A binder for this site had to solve a mixed chemical problem. The target, a PASTA domain-containing protein from Massilia, offered a strand with backbone groups available for hydrogen bonding, helices with nonpolar patches among charged side chains, and several loops. Covering the nonpolar surface meant finding partners for the polar groups nearby.

Target sequence: MLQPEQVIEARVSVEKLAPYLKQVDAAASGTFNAAKGVPATGGFLVVAIRPGQQSKFWLDFNPPLPPAVASGLIAAAQGVQPPPVNGGTVVLAMKYGVAGGKVPAGPIPSPAEWATVAKAAGKPLEIGDLVDRIWK

Starting minibinder, 79 residues: GVNITMELNLAPDPAGGRYTPGARAEAERYRRRFPLSSRYARLLVEEVYPTPADLDRIPEDTEEGREVLRYLRRRLARR

Co-folded model of the target and the binder:
Amino acid sequence: MLQPEQVIEARVSVEKLAPYLKQVDAAASGTFNAAKGVPATGGFLVVAIRPGQQSKFWLDFNPPLPPAVASGLIAAAQGVQPPPVNGGTVVLAMKYGVAGGKVPAGPIPSPAEWATVAKAAGKPLEIGDLVDRIWK
Amino acid sequence: GVNITMELNLAPDPAGGRYTPGARAEAERYRRRFPLSSRYARLLVEEVYPTPADLDRIPEDTEEGREVLRYLRRRLARR
């Protein structure tokens, strides 16, 4: 988990989070199945959810998804209504293997935007705080 | 269709949820492989993968995926 379980549990219940993630997975799977020429790849679909039923996504696939697939994936995932969240931002990742590609071994995604913001801060950031700096 | 595997990123972050540049490069230093160490994580996988067909989506070539599959298969077999 990208945040301590206690942080996530305090902000959203499993009963609300699980159906949301299942719908996001369905949207992602639908995108991959509808796409033409998706190469063997693997990576992270990263989601942030916050109060007001808002969501934002990042991708970290290696090799990268084709731009049209990446854009379609983000659009489809953002079309899923996120659950109510209280007290702060929740950040989660789902790992994918597509067309025979491998799921990433490690637990930590590194979208390019995250590295840029973390370097500018000059110190380690709690991932919710990092996202809050990016997602205005 | 295309073959799609999906694994929830459940293993505890050794940095306690703090992000640093290069954190990915240190993934090999990550020693904890307890994706189902908590009740919250167990409930989450049960709700995300409720059916036998969902289990086909879990990667079998990762230690985490094999642990989750073992757990869910035992749950389905308990009747």

All structures and binding outcomes here were computed, and none was tested by experiment. Each variant made two changes to the incumbent, the best binder up to that point, so neither change could be judged alone.

## Variant 1: Y19A+Y40H

All told, Y19A+Y40H was predicted to bind far more weakly than the starting design. Binder Y19 had nestled among target I108, W114, A118, I127 and L130, whereas alanine held no lasting contact. Histidine at 40 kept target E9 and V14 but lost I8 and L17. The binder shifted and shed backbone hydrogen bonds to target M1 and I127, suggesting that at least one tyrosine had helped position it.

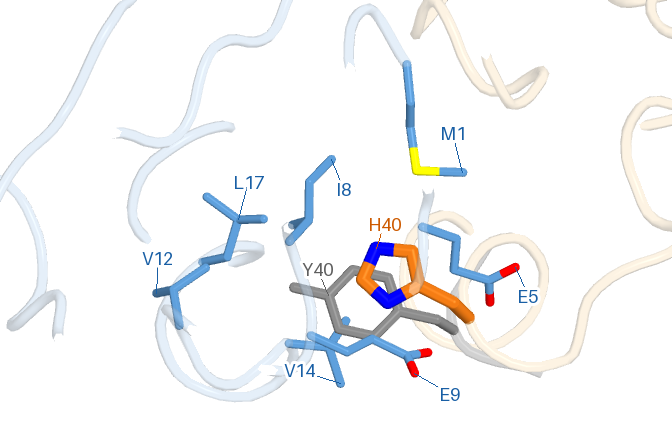
Y40H near target I8, E9, V14 and L17, with the old side chain gray, the new one orange and target residues blue. In every panel, a dashed line is a polar contact in that particular model; some don't hold up in repeat predictions, and the text doesn't count them.

## Variant 2: A41K+L44A

Were the binder to carry A41K+L44A, its predicted affinity would fall sharply. No reliable complex emerged. Binder L44 had covered target L17, A18 and L21, a nonpolar patch that alanine was probably too short to fill. A41 had only grazed target M1.

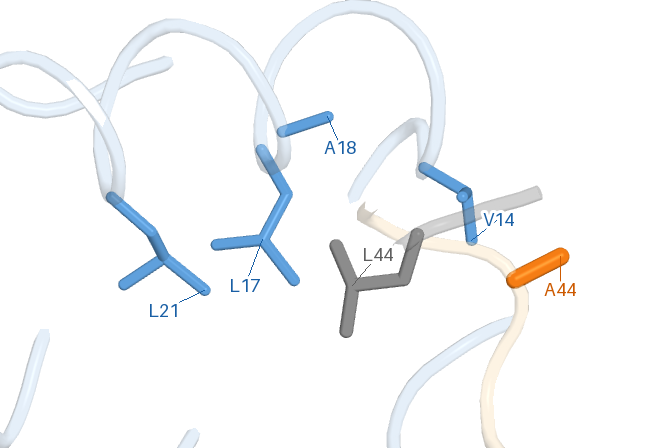
L44A beside target V14, L17, A18 and L21.

## Variant 3: Y19R+E47V

Y19R+E47V was expected to show much weaker binding than the incumbent, and its placement was uncertain. Arginine plausibly suited the nonpolar surroundings of binder Y19 poorly. Valine replaced a glutamate that had rested on target A18.

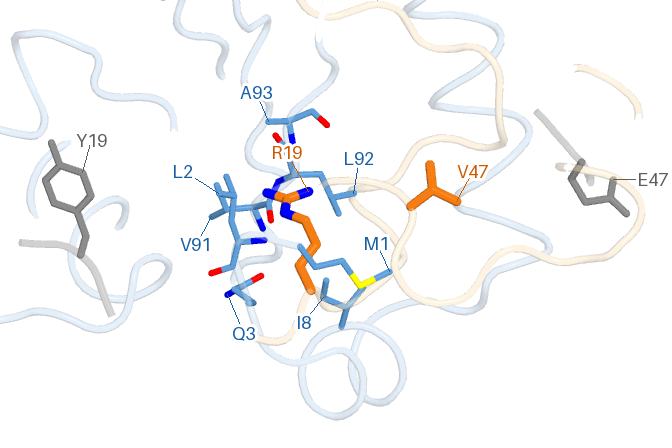
Y19R+E47V superimposed on the incumbent's pose, with target M1, L2, I8 and A93.

## Variant 4: N9Y+R57K

The binder with N9Y+R57K was modelled as binding far less avidly, with no dependable docking. Binder N9 had hydrogen-bonded to the backbone of target P107, while R57 had bridged to target D25 and hydrogen-bonded to S29. Tyrosine may have been too bulky, or lysine unable to match arginine's broad hydrogen-bonding group.

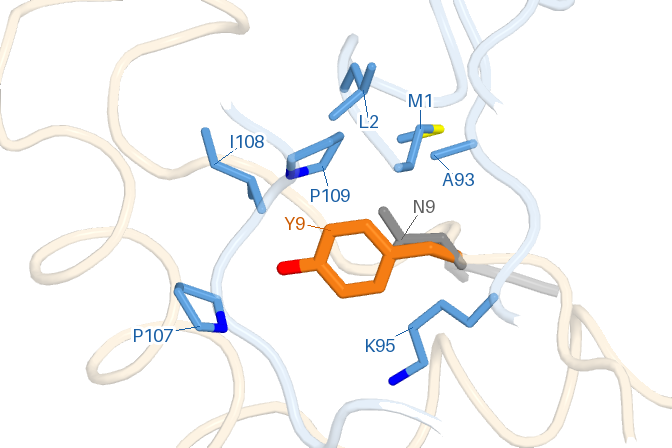
N9Y near target A93, K95 and P107.

## Variant 5: R24M+R57S

For R24M+R57S, predicted association was strongly disfavored relative to the incumbent. The binder's arginines had formed salt bridges with target D60 and D25, respectively. Neutral replacements could not supply that pairing, perhaps explaining why no clear binding mode remained.

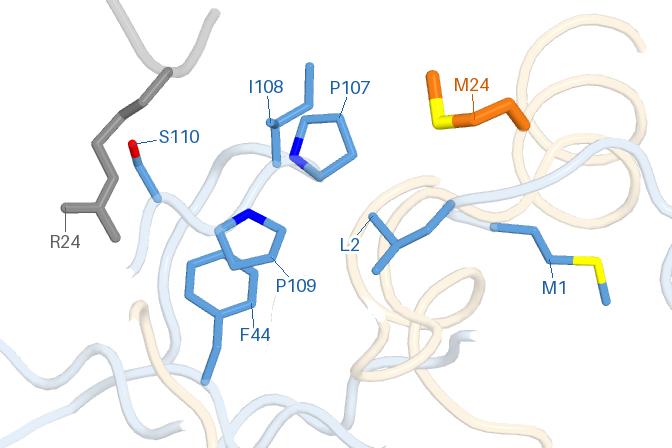
R24M overlaid on the incumbent's pose, near target F44, I108 and S110.

## Variant 6: L8G+R57Y

Overall, L8G+R57Y bound much more weakly in the prediction, which left its position unresolved. Tyrosine removed the charge facing target D25. Binder L8 had only brushed target L21, A93 and M94, but glycine could have loosened the binder's strand.

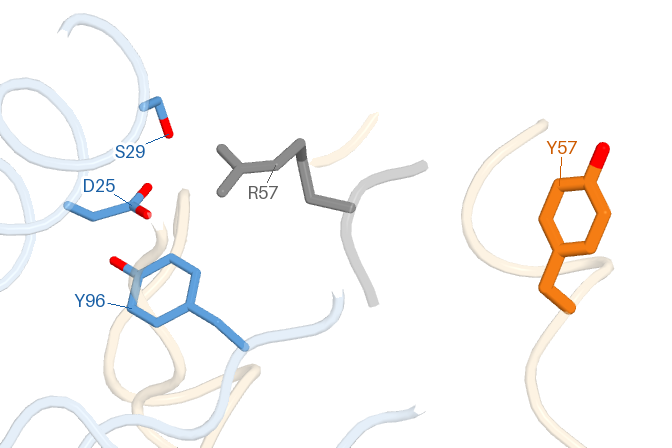
R57Y placed on the incumbent's pose, beside target D25, S29 and Y96.

## Variant 7: V2A+E47D

With V2A+E47D, computed affinity dropped steeply, and the complex could not be placed reliably. Binder V2 had lain against target F32, N33 and A99, and E47 against A18. Both changes shortened a side chain and may have sacrificed packing.

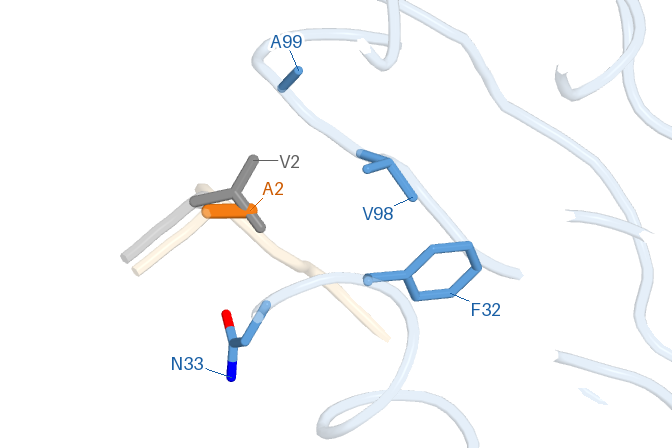
V2A near target F32, N33 and A99.

## Variant 8: E28A+Y40L

E28A+Y40L was expected to show stronger binding than the incumbent. Leucine at 40 gave up target L17 and a hydrogen bond to the V12 backbone, kept I8, E9 and V14, and added M1 and E5. A compact nonpolar group may have fitted better here. Binder position 28 made no lasting contact before or after, though alanine could have stabilized its helix. Both changes were carried forward.

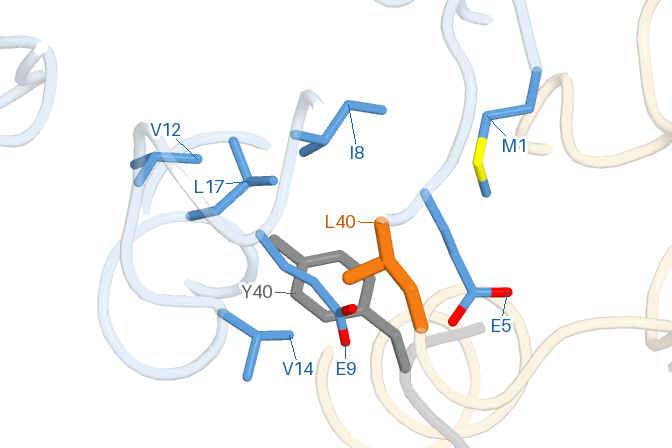
Y40L among target M1, E5, I8, E9 and V14.

## Variant 9: R18L+E47R

The binder with R18L+E47R was predicted to bind more avidly than the incumbent. Arginine at 47 retained target A18 and formed a salt bridge with E15, plausibly turning repulsion between acids into attraction. At binder position 18, leucine leaned on target E126, whereas arginine had touched P124. This variant became the incumbent.

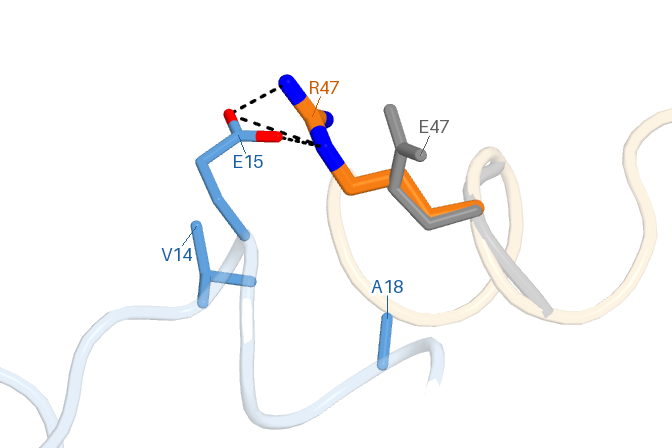
E47R beside target V14, E15 and A18.

## Variant 10: Y30Q+L43R

For Y30Q+L43R, modelled association was on par with the incumbent, which stayed. Arginine at 43 kept target V14 and bridged to E9 and E15, but binder R39 lost its own bridge to E9, so gains and losses may have cancelled. Neither residue at binder position 30 engaged the target steadily.

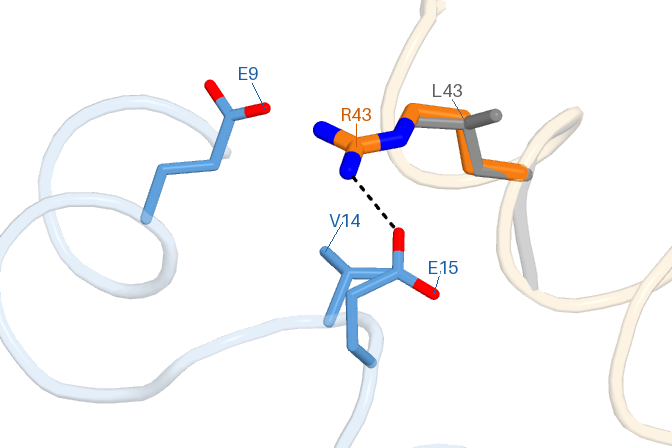
L43R near target E9, V14 and E15.

## Variant 11: P21N+L44V

On balance, P21N+L44V was predicted to bind far more weakly. Binder L44 had been seated on target V14, L17 and A18, but the shorter valine only skimmed that helix. Asparagine at 21 preserved contact with target A118 and K119, although losing proline may have relaxed the binder's loop.

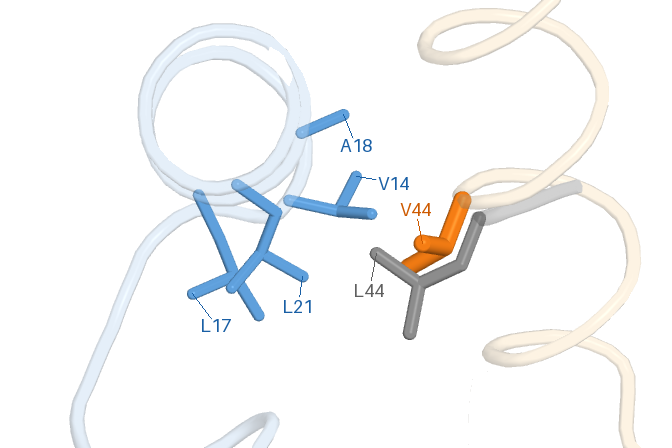
L44V facing target V14, L17, A18 and L21.

## Variant 12: N9F+E64D

Were the binder to carry N9F+E64D, its expected affinity would fall. Phenylalanine kept the backbone bonds to target M1 and A93 and reached L2, I108 and P109, but lost the hydrogen bond to P107. The added packing apparently did not compensate. Aspartate at 64 maintained the salt bridge to target K95.

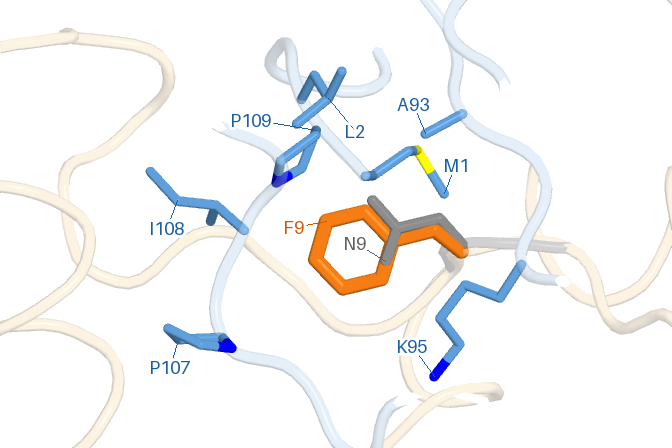
N9F among target L2, A93, P107, I108 and P109.

## Variant 13: N9T+Y19D

N9T+Y19D showed much weaker predicted binding than the incumbent. Threonine hydrogen-bonded to the backbone of target A93 in place of P107. Aspartate at 19 abandoned the patch around target W114, where burying a charge would probably be costly. Binder A11 and D13 also lost backbone bonds to target M1.

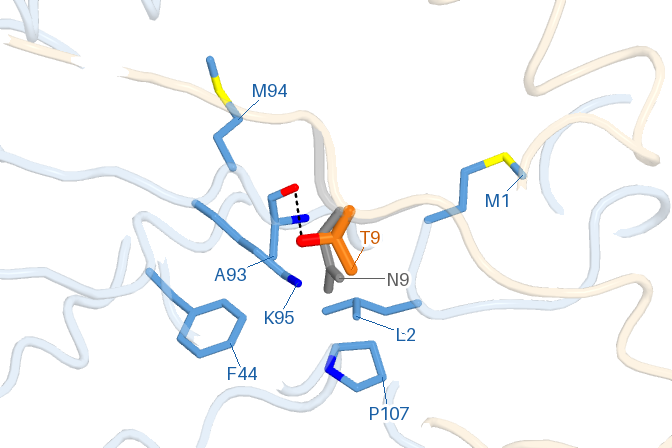
N9T beside target M1, A93 and P107.

## Variant 14: L43Y+P50Q

The binder with L43Y+P50Q was expected to bind about as avidly as the incumbent, and was not kept. Tyrosine retained target V14 and added E15, while glutamine at 50 gave up only a faint touch on target K22. Both binder positions seemed tolerant.

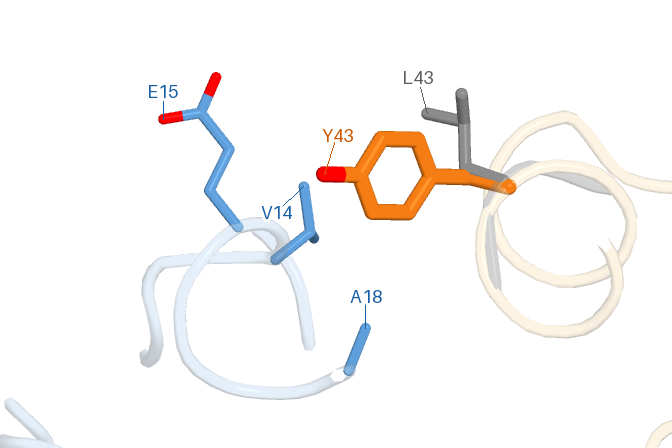
L43Y near target V14, E15 and A18.

## Variant 15: I4L+L10A

For I4L+L10A, computed association was disfavored relative to the incumbent. Leucine at 4 kept target S29, F32 and Y96 and added V98, while binder position 10 still only grazed target M1. These contacts did not explain the decline, though binder L43 and L44 lost target V14 elsewhere.

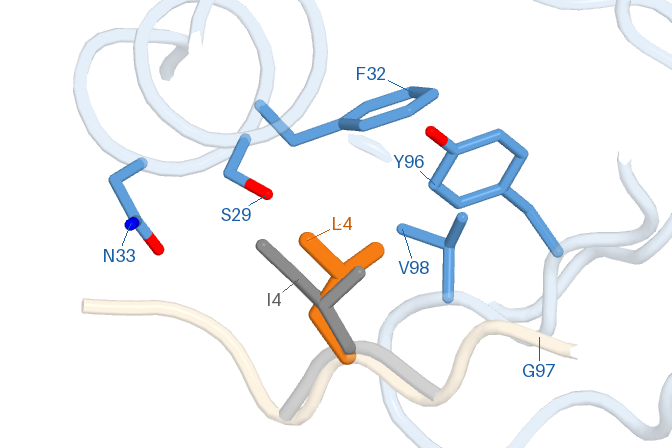
I4L against target S29, F32, Y96 and V98.

## Variant 16: R24L+L44K

All told, R24L+L44K was modelled as a far weaker binder, with no trustworthy placement. Leucine could not reproduce binder R24's salt bridge to target D60 or its hydrogen bond to the I108 backbone. Lysine at 44 brought charge to a nonpolar patch. Either could have been responsible.

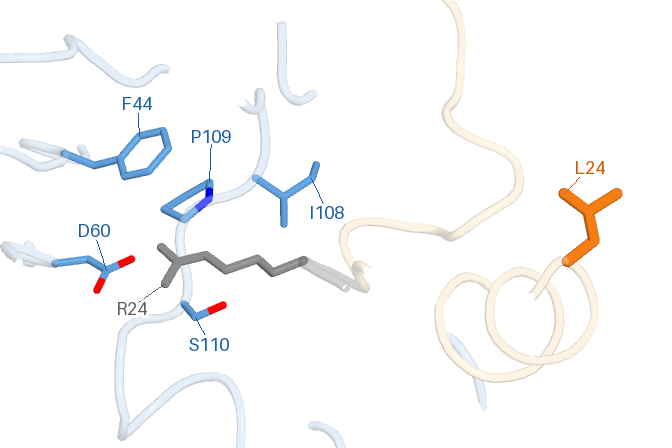
R24L superimposed on the incumbent's pose, near target D60, I108 and S110.

## Variant 17: Y19I+V48Q

With Y19I+V48Q, predicted affinity fell sharply. Isoleucine at 19 still touched target I127 and L130 but missed I108, W114 and A118, suggesting that nonpolar character was insufficient without the ring's reach. Glutamine at 48 kept the backbone hydrogen bond to target K22 but lost contact with A18.

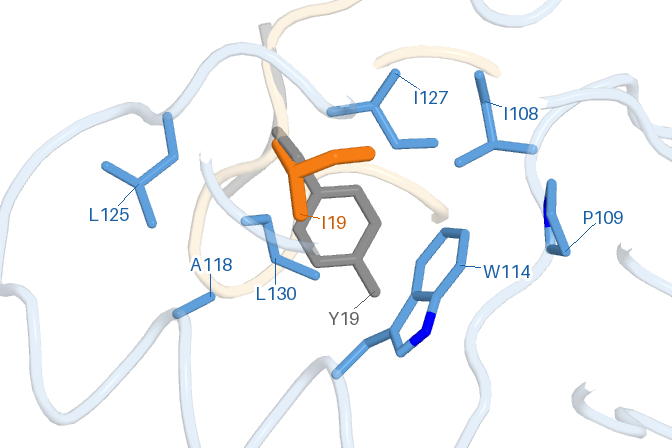
Y19I near target I108, W114, A118, I127 and L130.

## Variant 18: M6I+A41S

M6I+A41S was expected to show binding on par with the incumbent, which remained in place. Isoleucine met target D25, M94 and Y96 just as methionine had, and serine at 41 was as marginal to target M1 as alanine.

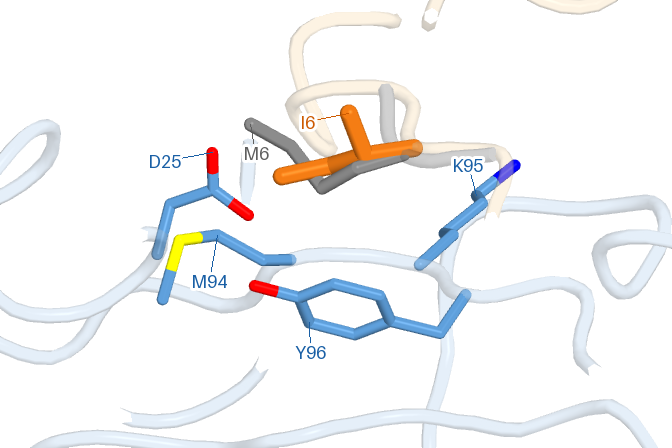
M6I beside target D25, M94 and Y96.

## What the target wanted

The best design was variant 9, carrying R18L+E28A+Y40L+E47R. Its interface was modelled with confidence, and its predicted binding was far stronger than the starting design's.

Final sequence: GVNITMELNLAPDPAGGLYTPGARAEAARYRRRFPLSSRLARLLVERVYPTPADLDRIPEDTEEGREVLRYLRRRLARR

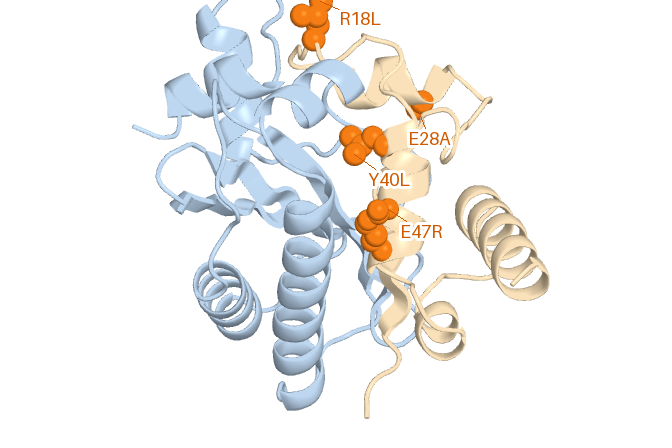
The final complex, with the target pale blue, the binder pale orange and side chains differing from the start as orange spheres.

Since changes came in pairs, preferences at single positions remained inferences. The predictions favored a binder strand paired with the target's backbone from A93 to A99, with V2, I4 and a nonpolar residue at 6 covering the adjacent surface and a small, polar N9 reaching target P107. They favored a large aromatic side chain at binder position 19 against target W114, and leucines at 40 and 44 around target V14.

Charge was best placed opposite a partner: binder R24, R47 and R57 faced target D60, E15 and D25, respectively. Binder positions 30, 43 and 50 appeared tolerant. The predictions argued against shrinking or charging 19 or 44, putting an aromatic ring at 9, and replacing the arginines at 24 or 57.